# Designing a minibinder for a DksA C4-type domain protein

The target is a DksA C4-type domain-containing protein from the Parcubacteria group.

Target sequence: MKDIQEIFDRIQEKKQKQKELKMSYKDALETTPGYKEAVENLQTARAKKKELELSVQEDFSSEFQQLEDIKDDIDTDNQMLSDLALTTIMKGEPIEITDKYESNYEPVFSVKFKKMN

Starting binder: LEELIRRLKRQISGLKTIKRGFHSAMREFEKLAVKVEREIAALDDDDEEEKERLKAEVAFYKAVYGVLEQPVKGVLRGIYLLKLALYLAEQAQ

Predicted starting complex, target first:
């Protein structure tokens, strides 16, 4: 527990330094001649690209509806798979997953710390 | 038990329809934002006041898009929970 806290504190200190350096770099970019114009040109190109993408999506609206549905199905199925896998491991039971090509899959577990609230 | 399974499948399909409705609305606001972004790109460099008004309009459409993402997340959580219930019902057969 104390070692976890020490590592967490060290990470937070490095993140603060990173934030300070990134802020300084951002400030330098904003005062560099030509940077603002370059950003505006990029935004203009991005808007045109997005307009063209949306036009194509309208022409293929049924297919893009299906892609959205498939993405959502994969996401919800992954949540179900994760819950079932976690429950199996917590019971002390092995997990054996293979695909149709007989490739083996193993679960990957990690812990992240999220600020509460 | 077969009736419960049929009901769960119907509920999942109903939630997918609701989700599609939210996505359709989100797409309309995405289109509005892009349309206005294109209008900004077409303005002269001298039209800064108009550019700022249009940028505020883009920000509003993007904000509405973001607000609509929240009910989609709720519906997807409902679909996920119904899929778990369906799995358990099918295992009991």
């Amino acid at each position: 527990m104390k070692d976890i806290q020490e590592i967490f504190d060290r990470i937070q200190e490095k993140k603060q330094k990173q934030k300070e350096l990134k802020m300084s770099y951002k400030d330098a970019l904003e005062t560099t001649p030509g940077y603002k114009e370059a950003v505006e040109n990029l935004q203009t190109a991005r808007a045109k690209k997005k307009e063209l993408e949306l036009s194509v999506q309208e022409d293929f609206s049924s297919e893009f509806q299906q892609l959205e549905d498939i993405k959502d199905d994969i996401d919800t199925d992954n949540q179900m798979l994760s819950d079932l896998a976690l429950t199996t491991i917590m019971k002390g039971e092995p997990i054996e997953i293979t695909d149709k090509y007989e490739s083996n899959y193993e679960p990957v577990f990690s812990v992240k710390f999220k600020k509460m609230n | 038990l077969e009736e419960l399974i049929r009901r769960l499948k119907r509920q999942i399909s109903g939630l997918k329809t609701i989700k599609r409705g939210f996505h359709s609305a989100m797409r309309e606001f995405e289109k509005l934002a892009v349309k206005v972004e294109r209008e900004i790109a077409a303005l002269d460099d001298d039209d800064e006041e108009e550019k700022e008004r249009l940028k505020a309009e883009v920000a509003f459409y993007k904000a509405v898009y973001g607000v609509l993402e929240q009910p989609v997340k709720g519906v997807l959580r409902g679909i996920y929970l119904l899929k778990l219930a369906l799995y358990l019902a099918e295992q009991a057969q």

Nothing here is measured in a lab: every structure and outcome is a computer prediction.

## Trial 1: R20P/V34R/L76Q

Binder R20 pairs with target D69, V34 rests against target K50, E51 and L54, and L76 against target D72 and T76. Does predicted binding go up, go down or stay flat?

Down, sharply. No reliable complex emerges, so the starting design remains the current lead. Proline probably disrupts the first helix, though all three changes could contribute.

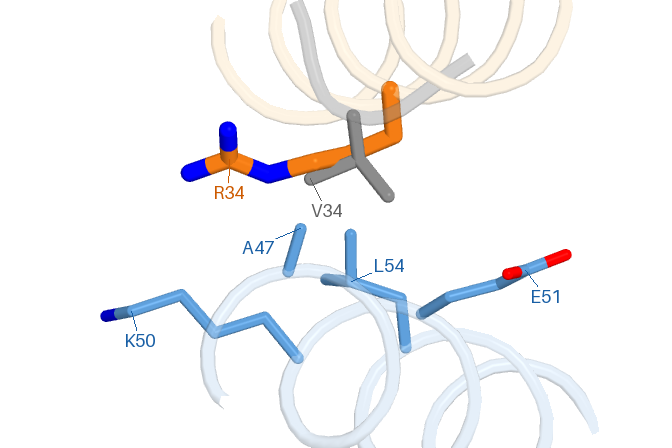
V34R near target K50, E51 and L54, with the old side chain gray, the new one orange and target residues blue. These views use one predicted model apiece and draw its polar contacts as dashes; the text follows the consensus of the predictions, so the two can differ.

## Trial 2: K31E/V34I/I79V

Binder K31 forms a salt bridge with target E58, V34 meets target K50, E51 and L54, and I79 touches target T76. Is the modelled binder stronger, weaker or unchanged?

Much weaker, with no dependable docking. Two changes are conservative, so suspicion falls on K31E, which could repel target E58.

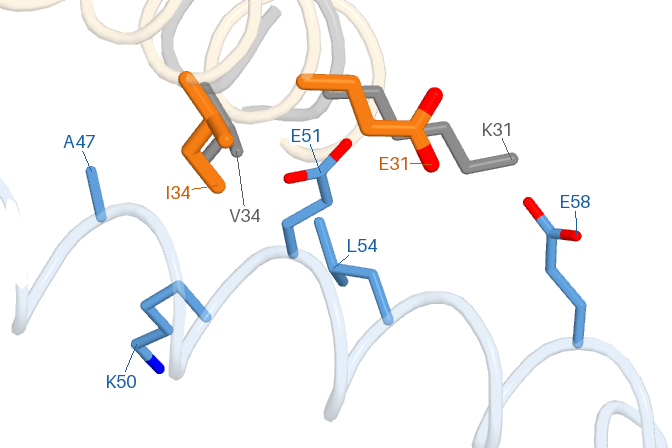
V34I and K31E near target K50, E51, L54 and E58.

## Trial 3: E30W/Y87F

Binder E30 pairs with target K50 and touches target L54, while Y87 lies against target L84. Is the predicted effect affinity-enhancing, affinity-reducing or neutral?

Roughly neutral, and neither change is kept. W30 still touches target K50, and F87 target L84. Binder E37 picks up the salt bridge to K50, which may offset the lost one.

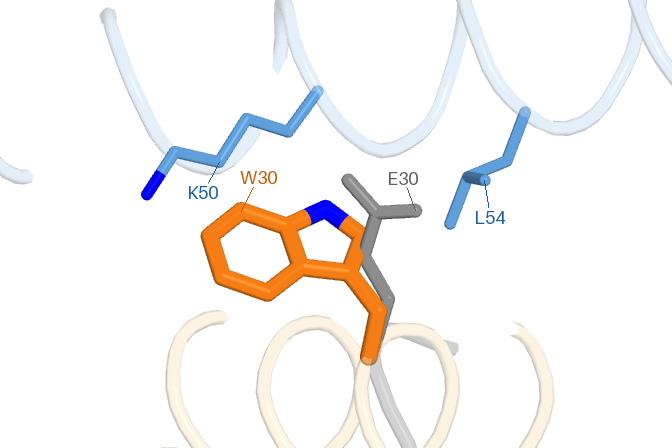
E30W near target K50 and L54.

## Trial 4: E37P/K83F

Binder E37 only grazes target A47. Binder K83 bridges to target D73 and D77 and hydrogen-bonds to target T76. Would you expect these changes to loosen the hold?

Yes, the predicted hold loosens greatly, leaving no trustworthy arrangement. Phenylalanine cannot pair with aspartates, and proline may kink the first helix; either could be responsible.

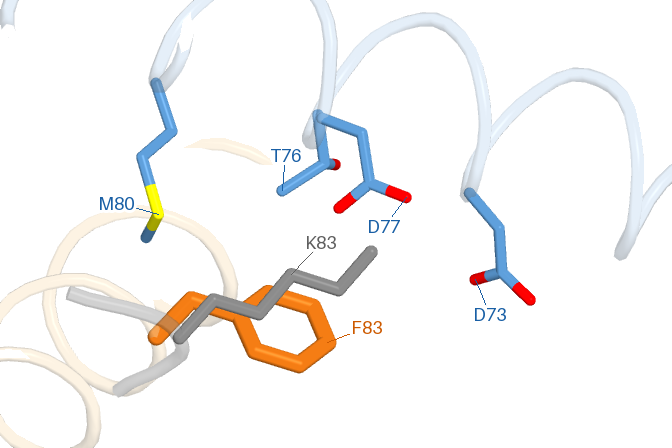
K83F near target D73, T76 and D77.

## Trial 5: G78E/Y80M

Binder G78 has no lasting target contact. Binder Y80 lies across target T76, Q79, M80 and D83, hydrogen-bonding to the last. Do these changes damage predicted binding?

They don't; it improves, and this becomes the current lead. Binder M80 keeps target T76, Q79 and M80 but gives up D83, while E78 makes no steady contact. Flexible methionine may fit better, or replacing glycine may steady the second helix.

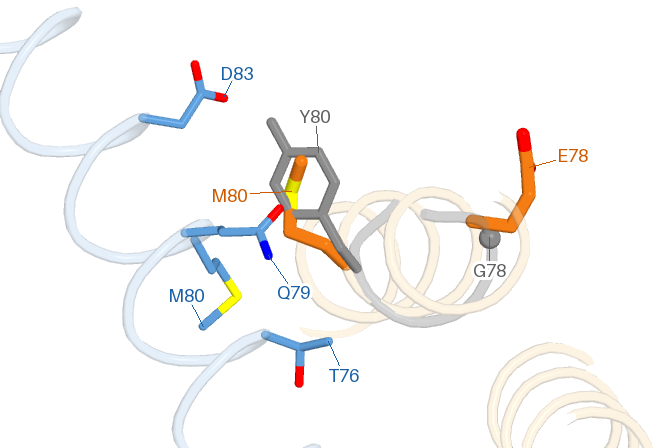
Y80M and G78E, with target T76, Q79, M80 and D83.

## Trial 6: L76A/M80Y

Binder L76 touches target D72 and T76, and binder M80 covers target T76, Q79 and M80. Is computed binding up, down or flat?

Far down. Binder Y80 regains its hydrogen bond to target D83, but A76 scarcely reaches target T76, and binder I79 and Y80 both miss it. Lost packing around that threonine is a likely cause.

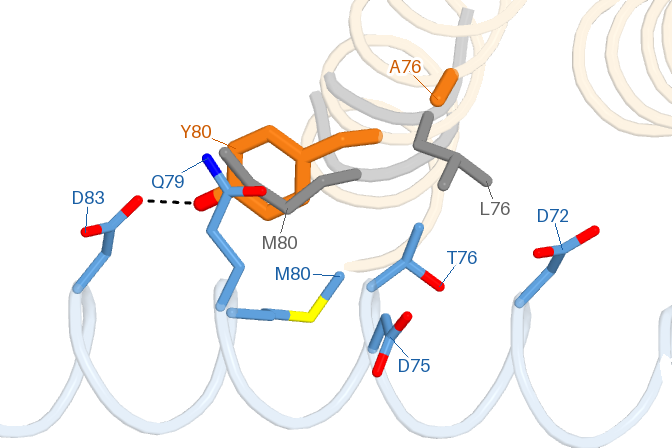
M80Y and L76A near target D72, T76, Q79, M80 and D83.

## Trial 7: R38Y/L76G

Binder R38 pairs with target E51 and lies along target A47 and the like-charged K48. L76 sits on target D72 and T76. Stronger, weaker or no change in the prediction?

Far weaker, and no credible complex forms. Glycine removes leucine's packing and may loosen the helix; tyrosine's share cannot be separated.

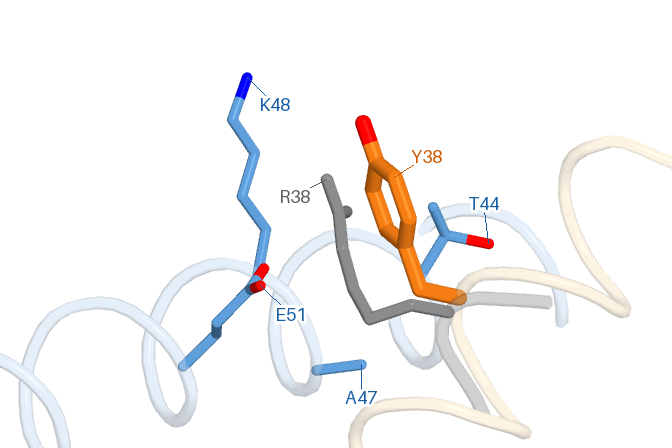
R38Y near target A47, K48 and E51.

## Trial 8: R20N/K83Y

Binder R20 touches target Q65 and pairs with target D69, while K83 pairs with target D73 and D77. Would you predict enhanced, reduced or unaltered affinity?

Predicted affinity is greatly reduced, with no convincing placement of the binder. Both changes strip positive charge from opposite an acidic stretch, which probably explains it.

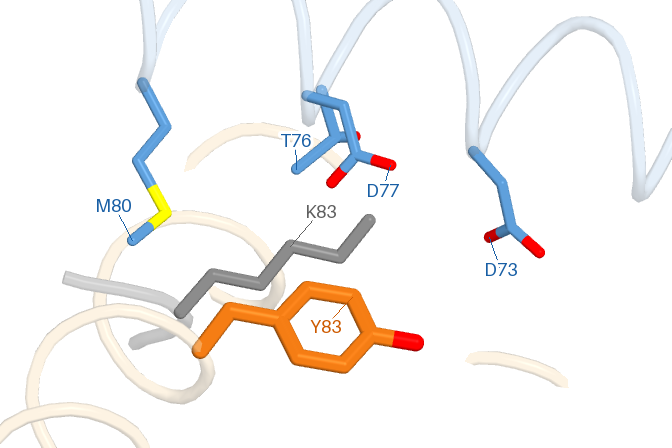
K83Y near target D73, T76 and D77.

## Trial 9: H23K/I79K

Binder H23 leans on target E68, and I79 on target T76. Should the modelled grip loosen?

Yes, it loosens. Binder K23 only brushes target E68. K79 pairs with target D73, but binder K16 loses that partner and L76 loses target T76. The added charge seems merely to displace an existing bridge while sacrificing packing.

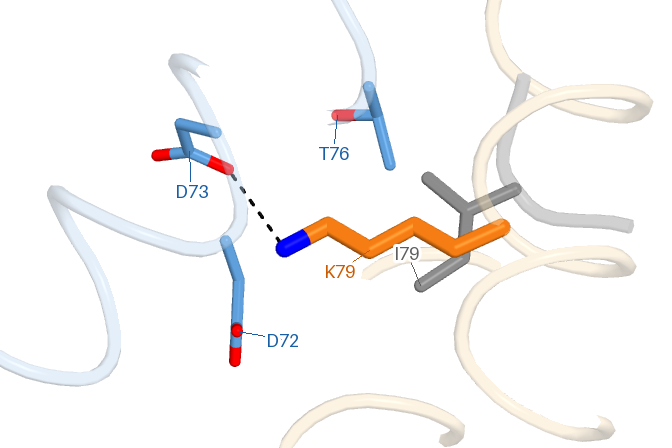
I79K near target D72, D73 and T76.

## Trial 10: I79L/L84Y

Binder I79 touches target T76, and binder L84 meets target M80 and L84. Is predicted binding harmed?

It is. Binder L79 hardly reaches target T76, Y84 retains only target L84, and the binder and target M80 residues separate. Side-chain shape appears to matter here, beyond hydrophobicity.

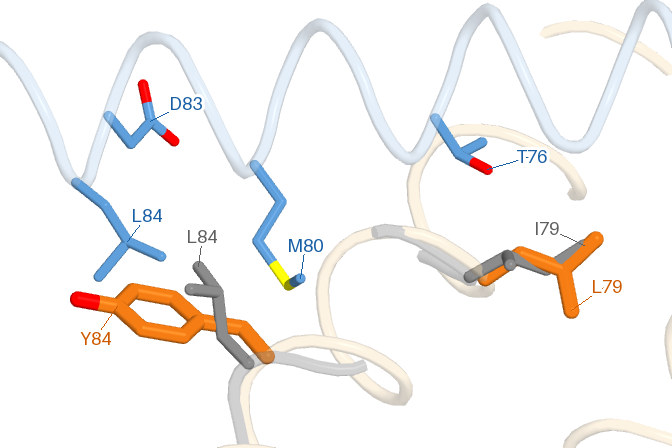
L84Y and I79L near target T76, M80 and L84.

## Trial 11: H23R/L84K

Binder H23 rests on target E68, and binder L84 on target M80 and L84. Does modelled binding rise, fall or hold level?

It rises, and both changes enter the current lead. Binder R23 pairs with target D72, while K84 pairs with target D83 and still touches target M80. Each finds an acidic partner, which lysine at 23 did not, although neither can be credited alone.

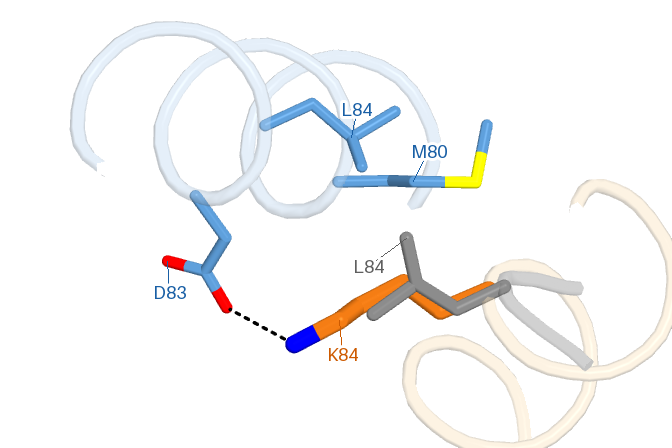
L84K near target M80, D83 and L84.

## Trial 12: K62E/L86V

Neither binder K62 nor L86 touches the target consistently. Do you expect a stronger binder, a weaker one or no change?

Essentially no change is predicted, and the current lead stays. The replacements also make no steady contact, which probably explains the indifference.

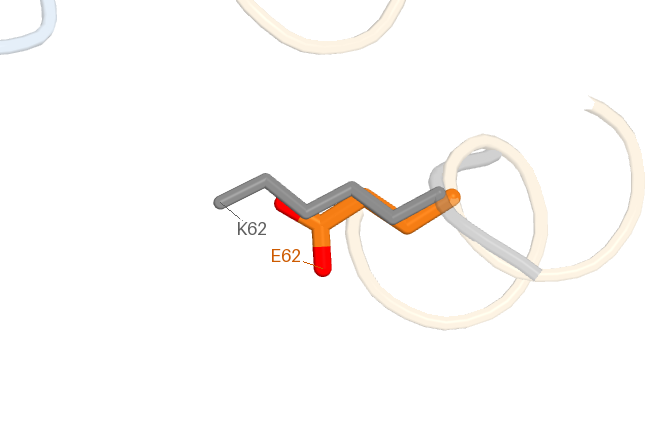
K62E, with no target residue close enough to draw.

## Trial 13: K16R/K31G/L76N

Binder K16 pairs with target D73, K31 pairs with target E58, and L76 contacts target D72 and T76. Is this computed to enhance affinity, reduce it or leave it alone?

Computed affinity drops steeply. Binder R16 keeps its bridge, but G31 cannot pair with target E58, N76 only skims target D72 and T76, and binder K19 loses target D69. The changes at 31 and 76 are the likelier culprits.

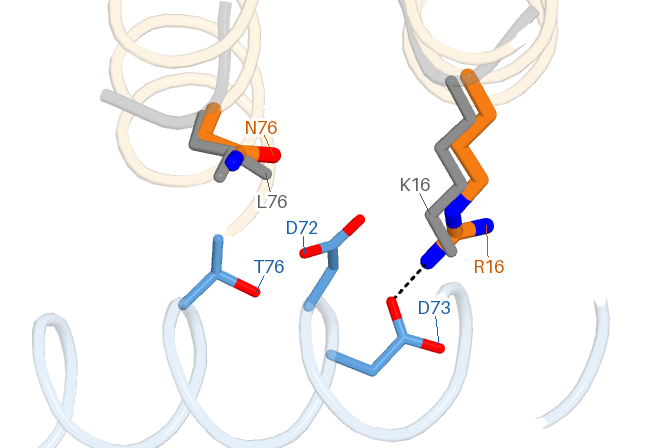
L76N and K16R near target D72, D73 and T76.

## Trial 14: L76T/K83W

Binder L76 sits against target D72 and T76, while K83 bridges target D73 and D77. Will the predicted hold slacken?

Yes, considerably. Binder T76 makes no lasting contact, and W83 touches target T76 and M80 without any salt bridge. Aromatic bulk apparently cannot make up for the missing charge and leucine packing.

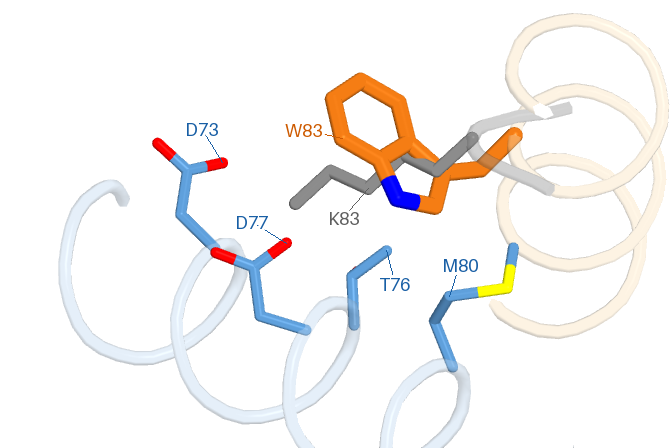
K83W near target D73, T76, D77 and M80.

## Trial 15: E30L/K31D/K83A

Binder E30 pairs with target K50, K31 with target E58, and K83 with target D73 and D77. Does modelled binding suffer?

It does, heavily. Binder L30 lies against target K50 and L54, but D31 and A83 make only glancing contact. Since E30 was replaced at little cost in trial 3, the lost lysines probably matter more.

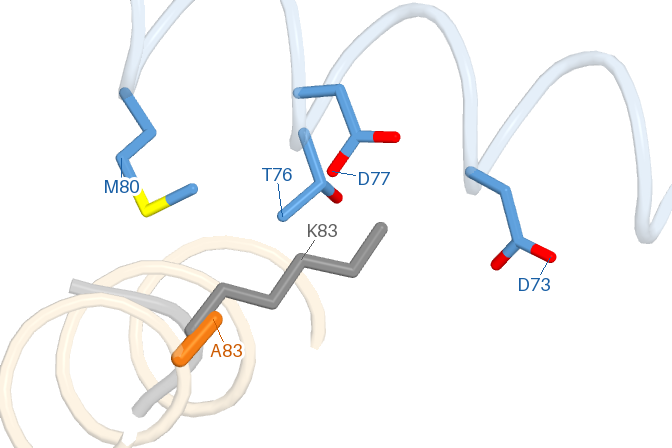
K83A near target D73, D77 and M80.

## Trial 16: R27N/M80Q

Binder R27 pairs with target E68, and binder M80 touches target T76, Q79 and M80. Is predicted binding higher, lower or level?

Lower. Binder N27 loses steady contact, and Q80 trades target M80 for a hydrogen bond to target D83. That bond seemingly cannot repay the lost salt bridge and nonpolar contact.

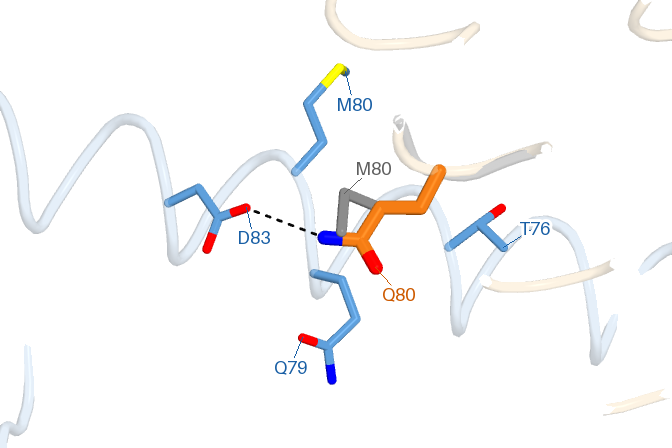
M80Q near target T76, Q79, M80 and D83.

## Trial 17: R38L/P71D/G74A

Binder R38 pairs with target E51, while P71 and G74 have no regular target contact. Is the predicted binder stronger, weaker or the same?

Stronger, and all three changes join the current lead. Binder L38 gives up the salt bridge and nestles against target A47, K48 and E51; D71 and A74 make no steady contact. Leucine may suit this patch, or removing proline and glycine may firm up the second helix.

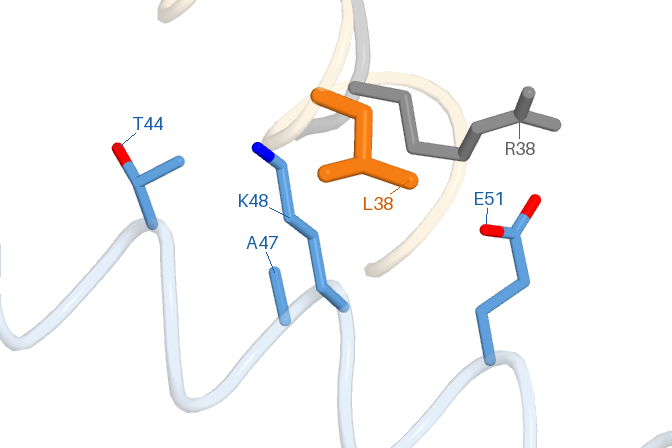
R38L near target A47, K48 and E51.

## The resulting design

The best design carries H23R/R38L/P71D/G74A/G78E/Y80M/L84K. It is predicted to bind far better than the start, with a confidently modelled interface.

Final binder: LEELIRRLKRQISGLKTIKRGFRSAMREFEKLAVKVELEIAALDDDDEEEKERLKAEVAFYKAVYGVLEQDVKAVLREIMLLKKALYLAEQAQ

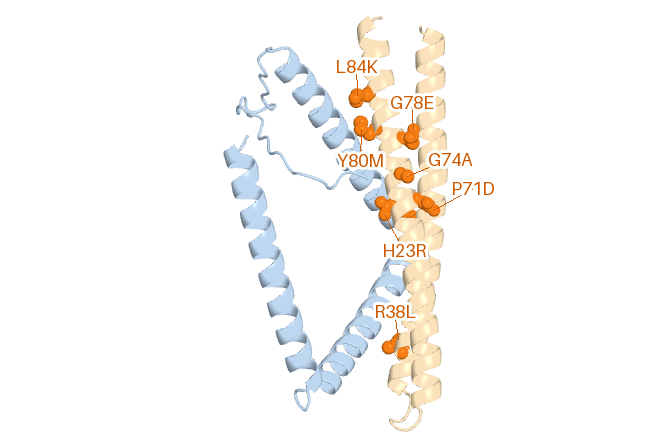
The whole final complex, with the target pale blue, the binder pale orange and side chains that differ from the start as orange spheres.

## What this target wants

The predictions favor positive side chains facing the target's acidic helical surface. Binder K16, K19, R20, R23 and R27 pair with target E68, D69, D72 and D73. Binder K31 meets target E58, K83 meets target D73 and D77, and K84 meets target D83.

They also favor well-fitted nonpolar side chains: binder L76, I79 and M80 around target T76, and V34 and L38 along target A47 to E51. Binder positions 30 and 87 appear to tolerate some variation.

The patterns to avoid are smaller or polar residues at binder position 76, loss of lysine at 31 or 83, replacement of I79 or R20, and proline or glycine within the helices. Because every trial combines changes, these preferences are inferences, best supported at 76 and 83, where every replacement accompanies a large predicted loss.